Student: A tryptophan on a helix stands out in this site on the ComN-like post-transcriptional regulator from Vagococcus. The binder is an antibody Fv.

The target, possibly one domain of the protein: MSKKISMTTNWLLKGTIKEQVKSLLKSGYTEVTEKDMLDYLVNFRWKRKQPETIQKMKEDIKKITANDYFDYQQLKAVTKVGFDDLDHLL

The starting design: VH: EVTLKESGPALVKPTQTLTLTCTFSGFSFDTDDIGVGWIRQPPGKALEWLANIDSDDEKEYNPSLKNRLTISKDTSKNQVVLTMTNMDPVDTATYYCARTYRVTIDVWGQGTMVTVSS VL: DIQMTQSPSSLSASVGDRVTITCLASEDLDGYLAWYQQKPGKAPKLLIYAADKLESGVPSRFSGSGSGTDYTLTISSLQPEDFATYYCQQSATVPWTFGGGTKVEIK

The predicted pose of the binder on its target:
Amino acid sequence: MSKKISMTTNWLLKGTIKEQVKSLLKSGYTEVTEKDMLDYLVNFRWKRKQPETIQKMKEDIKKITANDYFDYQQLKAVTKVGFDDLDHLL
Amino acid sequence: EVTLKESGPALVKPTQTLTLTCTFSGFSFDTDDIGVGWIRQPPGKALEWLANIDSDDEKEYNPSLKNRLTISKDTSKNQVVLTMTNMDPVDTATYYCARTYRVTIDVWGQGTMVTVSS
Amino acid sequence: DIQMTQSPSSLSASVGDRVTITCLASEDLDGYLAWYQQKPGKAPKLLIYAADKLESGVPSRFSGSGSGTDYTLTISSLQPEDFATYYCQQSATVPWTFGGGTKVEIK
Repeated sequence: MSKKISMTTNWLLKGTIKEQVKSLLKSGYTEVTEKDMLDYLVNFRWKRKQPETIQKMKEDIKKITANDYFDYQQLKAVTKVGFDDLDHLL
Repeated sequence: EVTLKESGPALVKPTQTLTLTCTFSGFSFDTDDIGVGWIRQPPGKALEWLANIDSDDEKEYNPSLKNRLTISKDTSKNQVVLTMTNMDPVDTATYYCARTYRVTIDVWGQGTMVTVSS
Repeated sequence: DIQMTQSPSSLSASVGDRVTITCLASEDLDGYLAWYQQKPGKAPKLLIYAADKLESGVPSRFSGSGSGTDYTLTISSLQPEDFATYYCQQSATVPWTFGGGTKVEIK
């Protein structure tokens, strides 16, 4: 069960998410958007444990590596094929 | 000039549902990052945030009150409506609507006093 | 919920005084803090947003500072129109919460 982040938190993280997306694109990833990064955070990276403060959330976003995102991409491709168990709350 | 004005009953009996309407001008929900929220202030006490609705129709409620609150908007009328169920004398307060820009409350309405009493 | 502890709860001061009001948060706000002025019978008015940014039309004698959990509103030279109640408010997390207020009274 994934948690949706609040409207407030979404606004506060926009700048940090934008910067991290730029970093991944610079390393050769041409398929990541800010929406993709937010989806990754709420449905995969923070699914079991969300950072406790906005500052810790920003610090964690800055730590995301290309390998971290690649692992998510592989799982996302598998779950799109046939399943109902992955919570995709919007 | 941005203005917001609250309207609704001045007196509500315990257990009744309060409906407040915020009518605003000088801005619209077509503008990015804009929201409208509700805040209340009991006489002589601190402010309490209640709810927000943004241009994407995303809603946030104070968790302590979320079972009692519903916020909605009518963009064609420049209105935001708050309903609060099961009113109690402790809910007696001045209720404000306010414009929000991202996470900042930047323009407040004049407020409307709601008394909850038998 | 983030608790906001505002101090002092009231103070008396003279025109021309430097006034300092503090706000302590129970959690790191990362600068997502605002200050409001409220006069009797009136709605609050935004003074400072993002901890230290002056809202348009607000006199420059008002300033905000702080980071993390500790924030301060300063009025460098108190004017007659500044006698009011002041509130801090965090927007780092839901619910947005306000301090208990500081009443600034004329001495």

How do they meet?

Tutor: Every structure and binding outcome here is a computational prediction, not a measured result. Numbering runs sequentially along each chain; binder residues are marked heavy or light, and the rest are the target's.

That tryptophan, Trp11, lies against heavy Asp33. Heavy Asn52, Asp54 and Glu58 surround the target's Met7, while heavy Glu60 hydrogen-bonds to the start of the same helix. Light Tyr32 rests on Leu12, and light Asp30 forms a salt bridge with Lys58. Each candidate is compared with the working design, the best so far.

Student: What does heavy D54G do?

Tutor: It makes the design more likely to bind, by the model, and is carried forward. The aspartate lies against Met7, which glycine only grazes. Some contacts go, including heavy Glu58's salt bridge to Lys4, but heavy Asp32 gains a backbone hydrogen bond to Trp11 and a salt bridge to Lys14. Removing a charge beside nonpolar methionine may let the loops settle better.

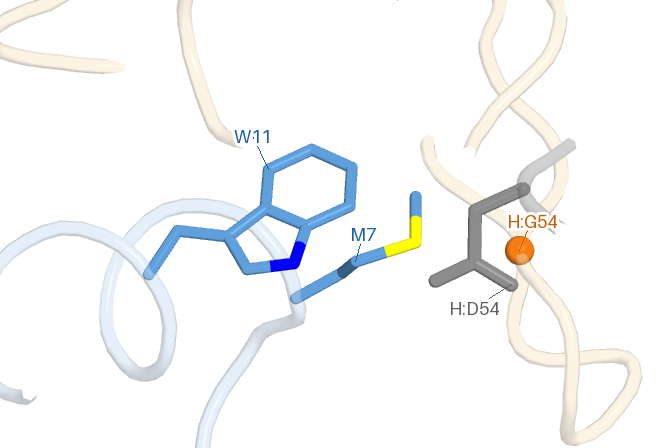
Heavy D54G near target Met7 and Trp11, with the old side chain gray, the new orange and target residues blue. Only one of the repeated predictions is pictured each time, with dashes for its possible hydrogen bonds; only those that persist from model to model count as bonds in the text.

Student: And heavy E60D?

Tutor: By the model, this candidate is less likely to bind. The shorter acid keeps the hydrogen bonds but no longer sits snugly against Thr8, and heavy Asp32 loses its bond to Trp11. Reaching the same partners with less length may shift the binder. Glutamate stays.

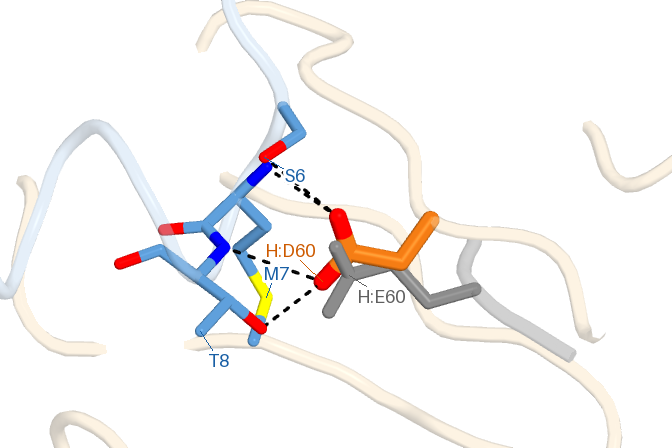
Heavy E60D with target Ser6, Met7 and Thr8.

Student: What about heavy N52W, also in CDR-H2?

Tutor: Binding is predicted to be less likely, so the edit is dropped. Asparagine just brushes Met7 and Trp11. Tryptophan may be too bulky there, but the model cannot place this candidate reliably, so that is a guess.

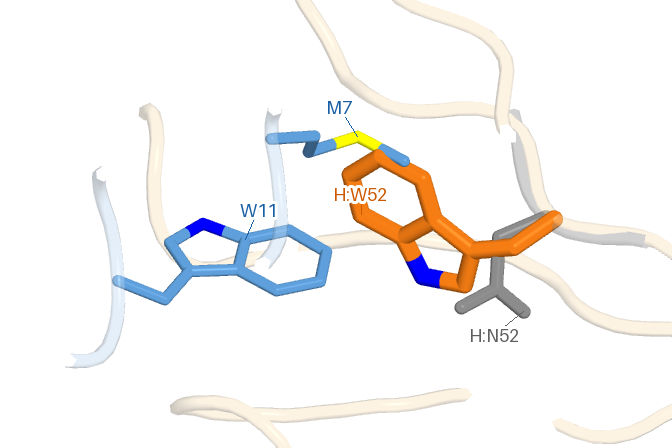
Heavy N52W laid onto the earlier design's pose, with target Met7 and Trp11.

Student: How does heavy D56W fare?

Tutor: The model finds it about as likely to bind, and the working design stands. Neither residue makes a lasting contact with the target, so the ring probably has nothing to work against.

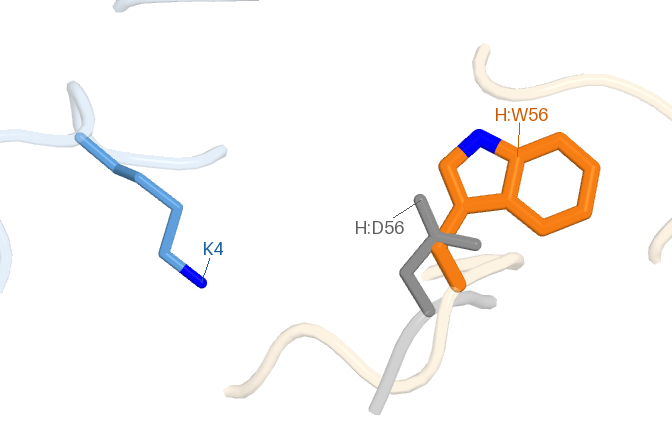
Heavy D56W with target Lys4.

Student: Suppose heavy I34L, heavy G54D and light D30T come together?

Tutor: That candidate is far less likely to bind, by the model, and is set aside. It removes the acid paired with Lys58, restores the one beside Met7, and reshapes a residue at the edge of Trp11. With no dependable structure and no edit isolated, the loss cannot be apportioned.

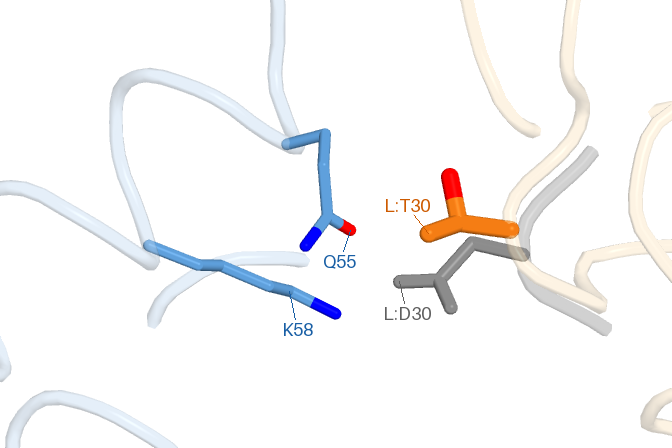
Light D30T with target Gln55 and Lys58.

Student: What happens with light Y32S, in CDR-L1?

Tutor: The model rates it more likely to bind, and serine joins the working design. Tyrosine leans on Leu12 and hydrogen-bonds to its backbone and to Lys58, whereas serine hardly reaches Leu12. The contacts do not explain the improvement.

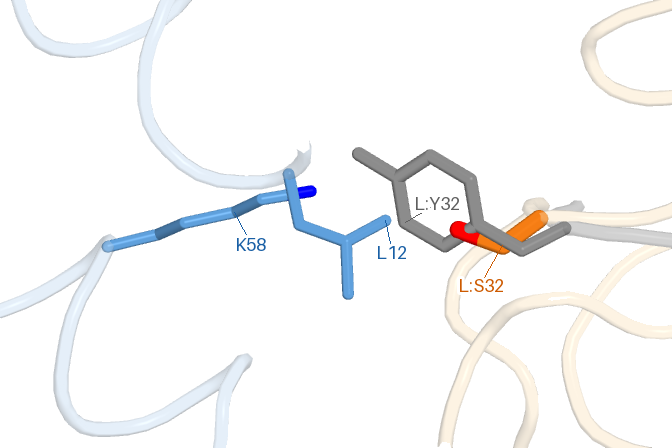
Light Y32S with target Leu12 and Lys58.

Student: And heavy G54A and V103T with light D30E?

Tutor: Predicted binding becomes far less likely, so none is kept. Heavy Ala54 now presses on Met7 and Trp11. Heavy Thr103 brings a hydroxyl to where valine meets Trp11 and Leu12. Light Glu30 trades the Lys58 salt bridge for contacts with Ile54 and Gln55. Crowding, misplaced polarity or the lost charge pair could each be responsible.

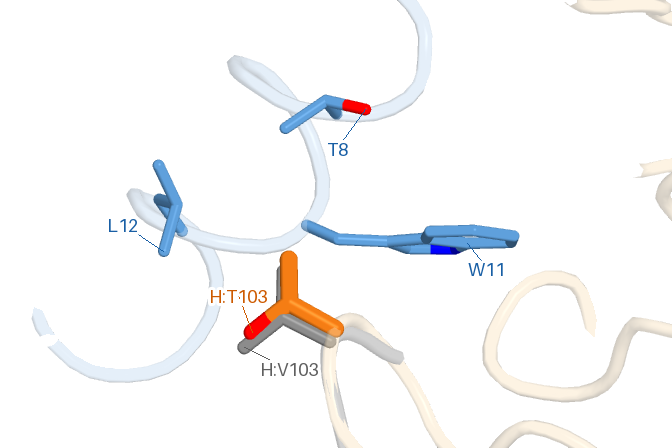
Heavy V103T with target Thr8, Trp11 and Leu12.

Student: What does heavy D33G do in CDR-H1?

Tutor: It leaves the modelled chance of binding about level, and aspartate stays. Both heavy Asp33 and heavy Asp32 lose their salt bridges to Lys14, while heavy Asp32 settles against Trp11 and light Asp28 against Gln55. Perhaps these compensate, or the bridges are worth little, as is common for those exposed to water.

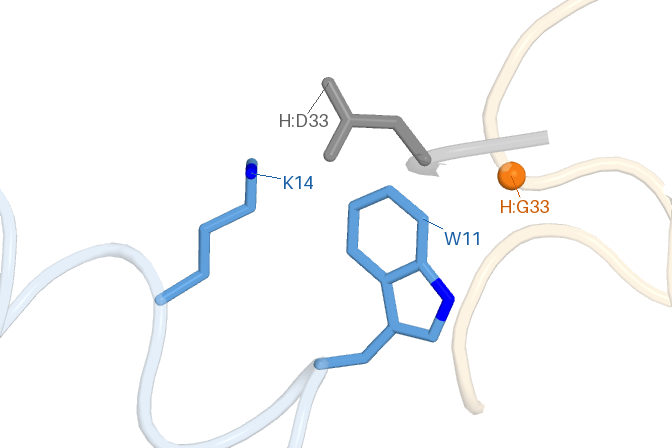
Heavy D33G with target Trp11 and Lys14.

Student: How about heavy E58Y?

Tutor: This one is less likely to bind, by the model, and is not retained. Tyrosine touches Met7 as glutamate does, finding no new partner. Meanwhile Lys14 loses heavy Asp32 and Arg102, and Thr8 loses light Val94. The ring may disturb the fit without adding much.

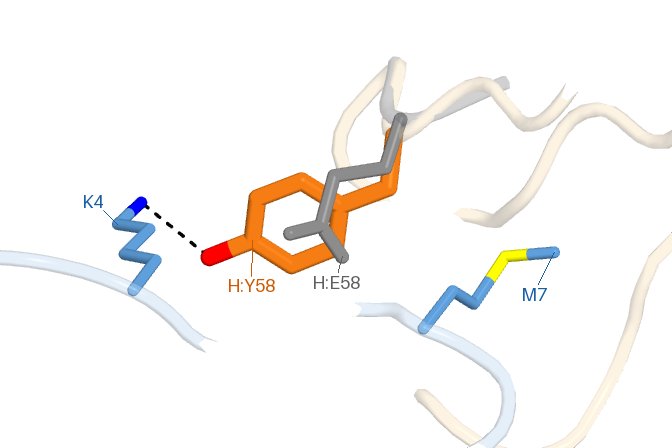
Heavy E58Y with target Lys4 and Met7.

Student: And heavy G35W, in CDR-H1?

Tutor: By the model it is more likely to bind, and it becomes the working design. Glycine scarcely meets Trp11, but tryptophan lies across Met7, Thr8 and Trp11. Its broad ring probably fills a gap against that helix face, outweighing losses such as heavy Asp33's salt bridge to Lys14.

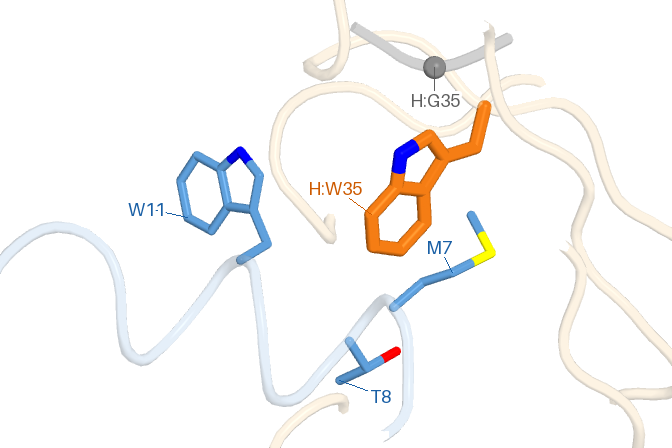
Heavy G35W with target Met7, Thr8 and Trp11.

Student: What follows from heavy D33G, heavy R102G and light S91R?

Tutor: The candidate is predicted to be far less likely to bind and is discarded. The glycines remove side chains that hydrogen-bond to Trp11 or lie against it, while arginine puts bulk and charge near Thr8 and Leu12. Either could hurt, but no trustworthy structure emerges to say which.

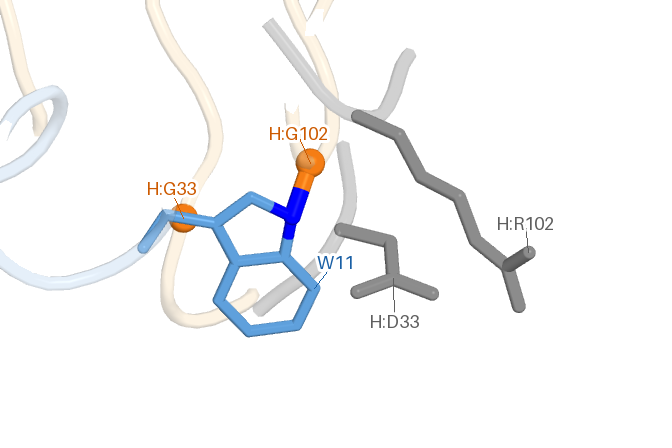
Heavy R102G and D33G with target Trp11.

Student: What about heavy W35E?

Tutor: The model makes binding far less likely, so tryptophan stays. Glutamate keeps contact with Met7 but gives up Thr8 and Trp11. It probably also pays for bringing a charge into a largely nonpolar space.

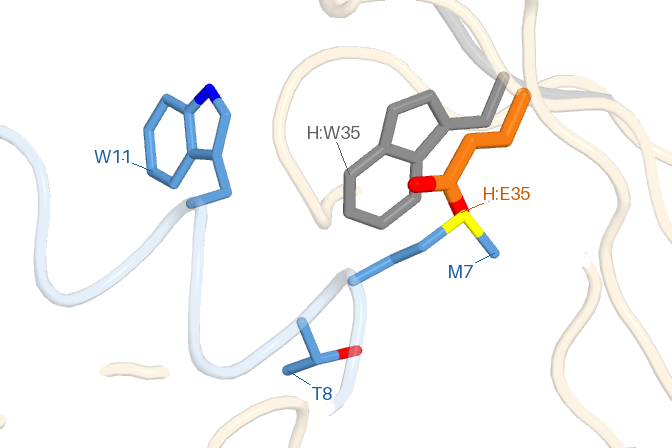
Heavy W35E with target Met7, Thr8 and Trp11.

Student: And heavy W35I and G54D with light S32N?

Tutor: Together they are far less likely to bind, by the model, and are left behind. Isoleucine is nonpolar but reaches only Met7. Heavy Asp54 again lies on Met7, and light Asn32 meets Leu12. Losing the ring is a plausible cause, though the other edits may share the blame.

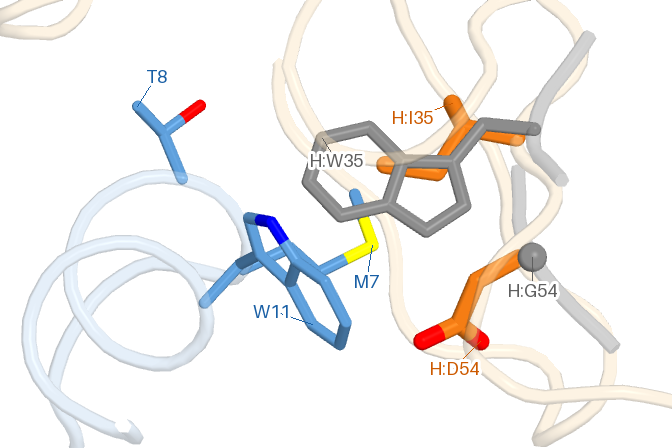
Heavy W35I and G54D with target Met7, Thr8 and Trp11.

Student: How does heavy E60D fare on this working design?

Tutor: The predicted likelihood of binding is essentially unchanged, and glutamate remains. Aspartate holds the backbone hydrogen bonds to Met7 and Thr8, loses the bond to Thr8's side chain, and gains contact with Ser6. The same edit is unfavorable on the earlier design, so its effect seems to depend on its surroundings.

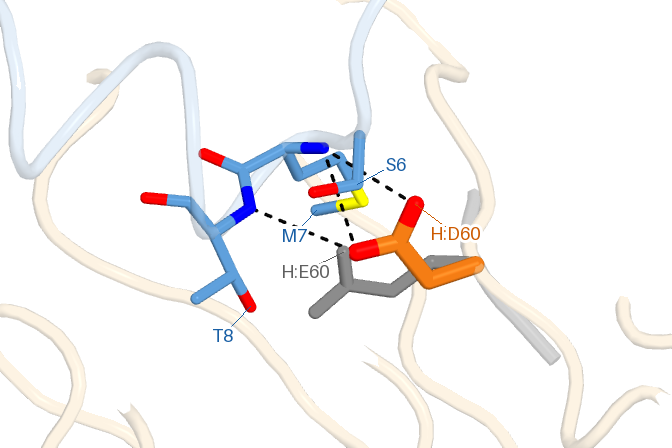
Heavy E60D with target Ser6, Met7 and Thr8.

Student: What does heavy W35N give?

Tutor: A candidate less likely to bind, by the model, so it is passed over. Asparagine only skims Met7, and heavy Asp32 loses its salt bridge to Lys14. A small polar group apparently cannot cover the surface that the ring does.

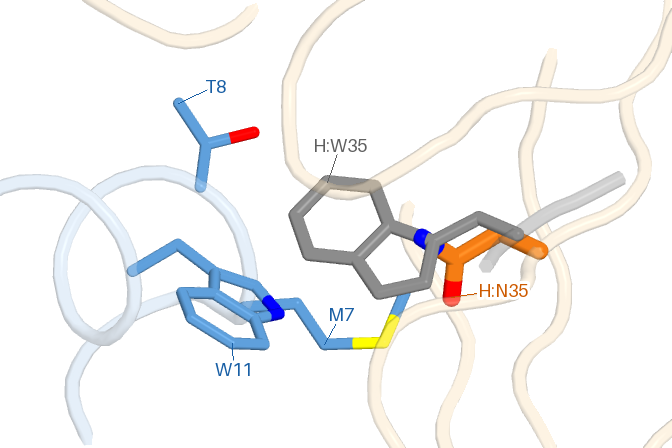
Heavy W35N with target Met7, Thr8 and Trp11.

Student: And heavy W35Q?

Tutor: It too is predicted less likely to bind, and tryptophan is kept. Glutamine reaches Met7 but misses Thr8 and Trp11. The similarly sized glutamate suffers more, suggesting that lost coverage is costly and negative charge adds to the cost.

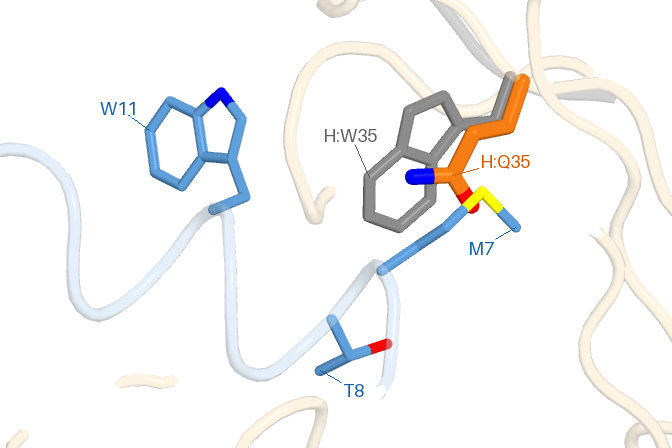
Heavy W35Q with target Met7, Thr8 and Trp11.

Student: What about heavy E58W and E60D with light T93K?

Tutor: The combination is more likely to bind, by the model, and is carried forward. Where heavy Glu58 meets only Met7, tryptophan spreads over Ile5, Ser6, Met7 and Asn10. Heavy Asp60 preserves the hydrogen bonds to Met7 and Thr8. Light Lys93 replaces a threonine that grazes Thr8, and bonds to the backbone of Glu52. The wider coverage and new bond may both help, but neither is tested alone.

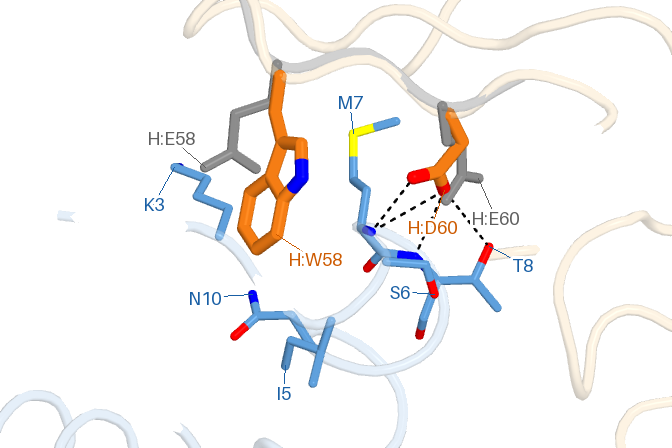
Heavy E60D and E58W with target Ile5, Ser6, Met7, Thr8 and Asn10.

Student: Which design is best overall?

Tutor: That one, which the model finds far more likely to bind than the start. It carries heavy G35W, D54G, E58W and E60D, with light Y32S and T93K.

Its sequence: VH: EVTLKESGPALVKPTQTLTLTCTFSGFSFDTDDIWVGWIRQPPGKALEWLANIGSDDWKDYNPSLKNRLTISKDTSKNQVVLTMTNMDPVDTATYYCARTYRVTIDVWGQGTMVTVSS VL: DIQMTQSPSSLSASVGDRVTITCLASEDLDGSLAWYQQKPGKAPKLLIYAADKLESGVPSRFSGSGSGTDYTLTISSLQPEDFATYYCQQSAKVPWTFGGGTKVEIK

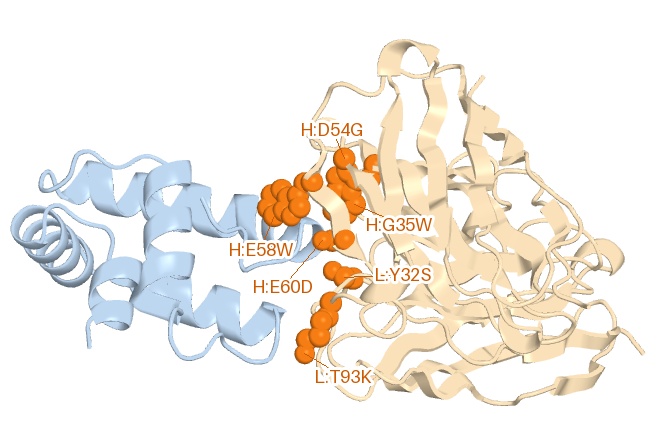
The whole final complex, with the target pale blue, the binder pale orange and side chains that differ from the start as orange spheres.

Student: So what does this target want from a binder?

Tutor: The predictions favor broad, largely nonpolar cover for Met7, Thr8, Trp11 and Leu12. Tryptophan at heavy 35 has the clearest support. Heavy Asp33, Arg102 and Val103 flank the target's Trp11, and heavy Trp58 extends the cover toward Ile5, though its support comes from a combination and tyrosine there does worse.

They also favor an acid of either length at heavy 60, where a carboxylate suits the free backbone NH groups at a helix start. Light Trp96 hydrogen-bonds to Thr8, while heavy Asp32 and light Asp30 pair with Lys14 and Lys58. Small residues are preferred at heavy 54 and light 32.

The things to avoid, by the model, are smaller polar or acidic residues at heavy 35 and tryptophan at heavy 52. Changing light Asp30, heavy Arg102 or heavy Val103 also looks risky, although that evidence comes only from combined edits.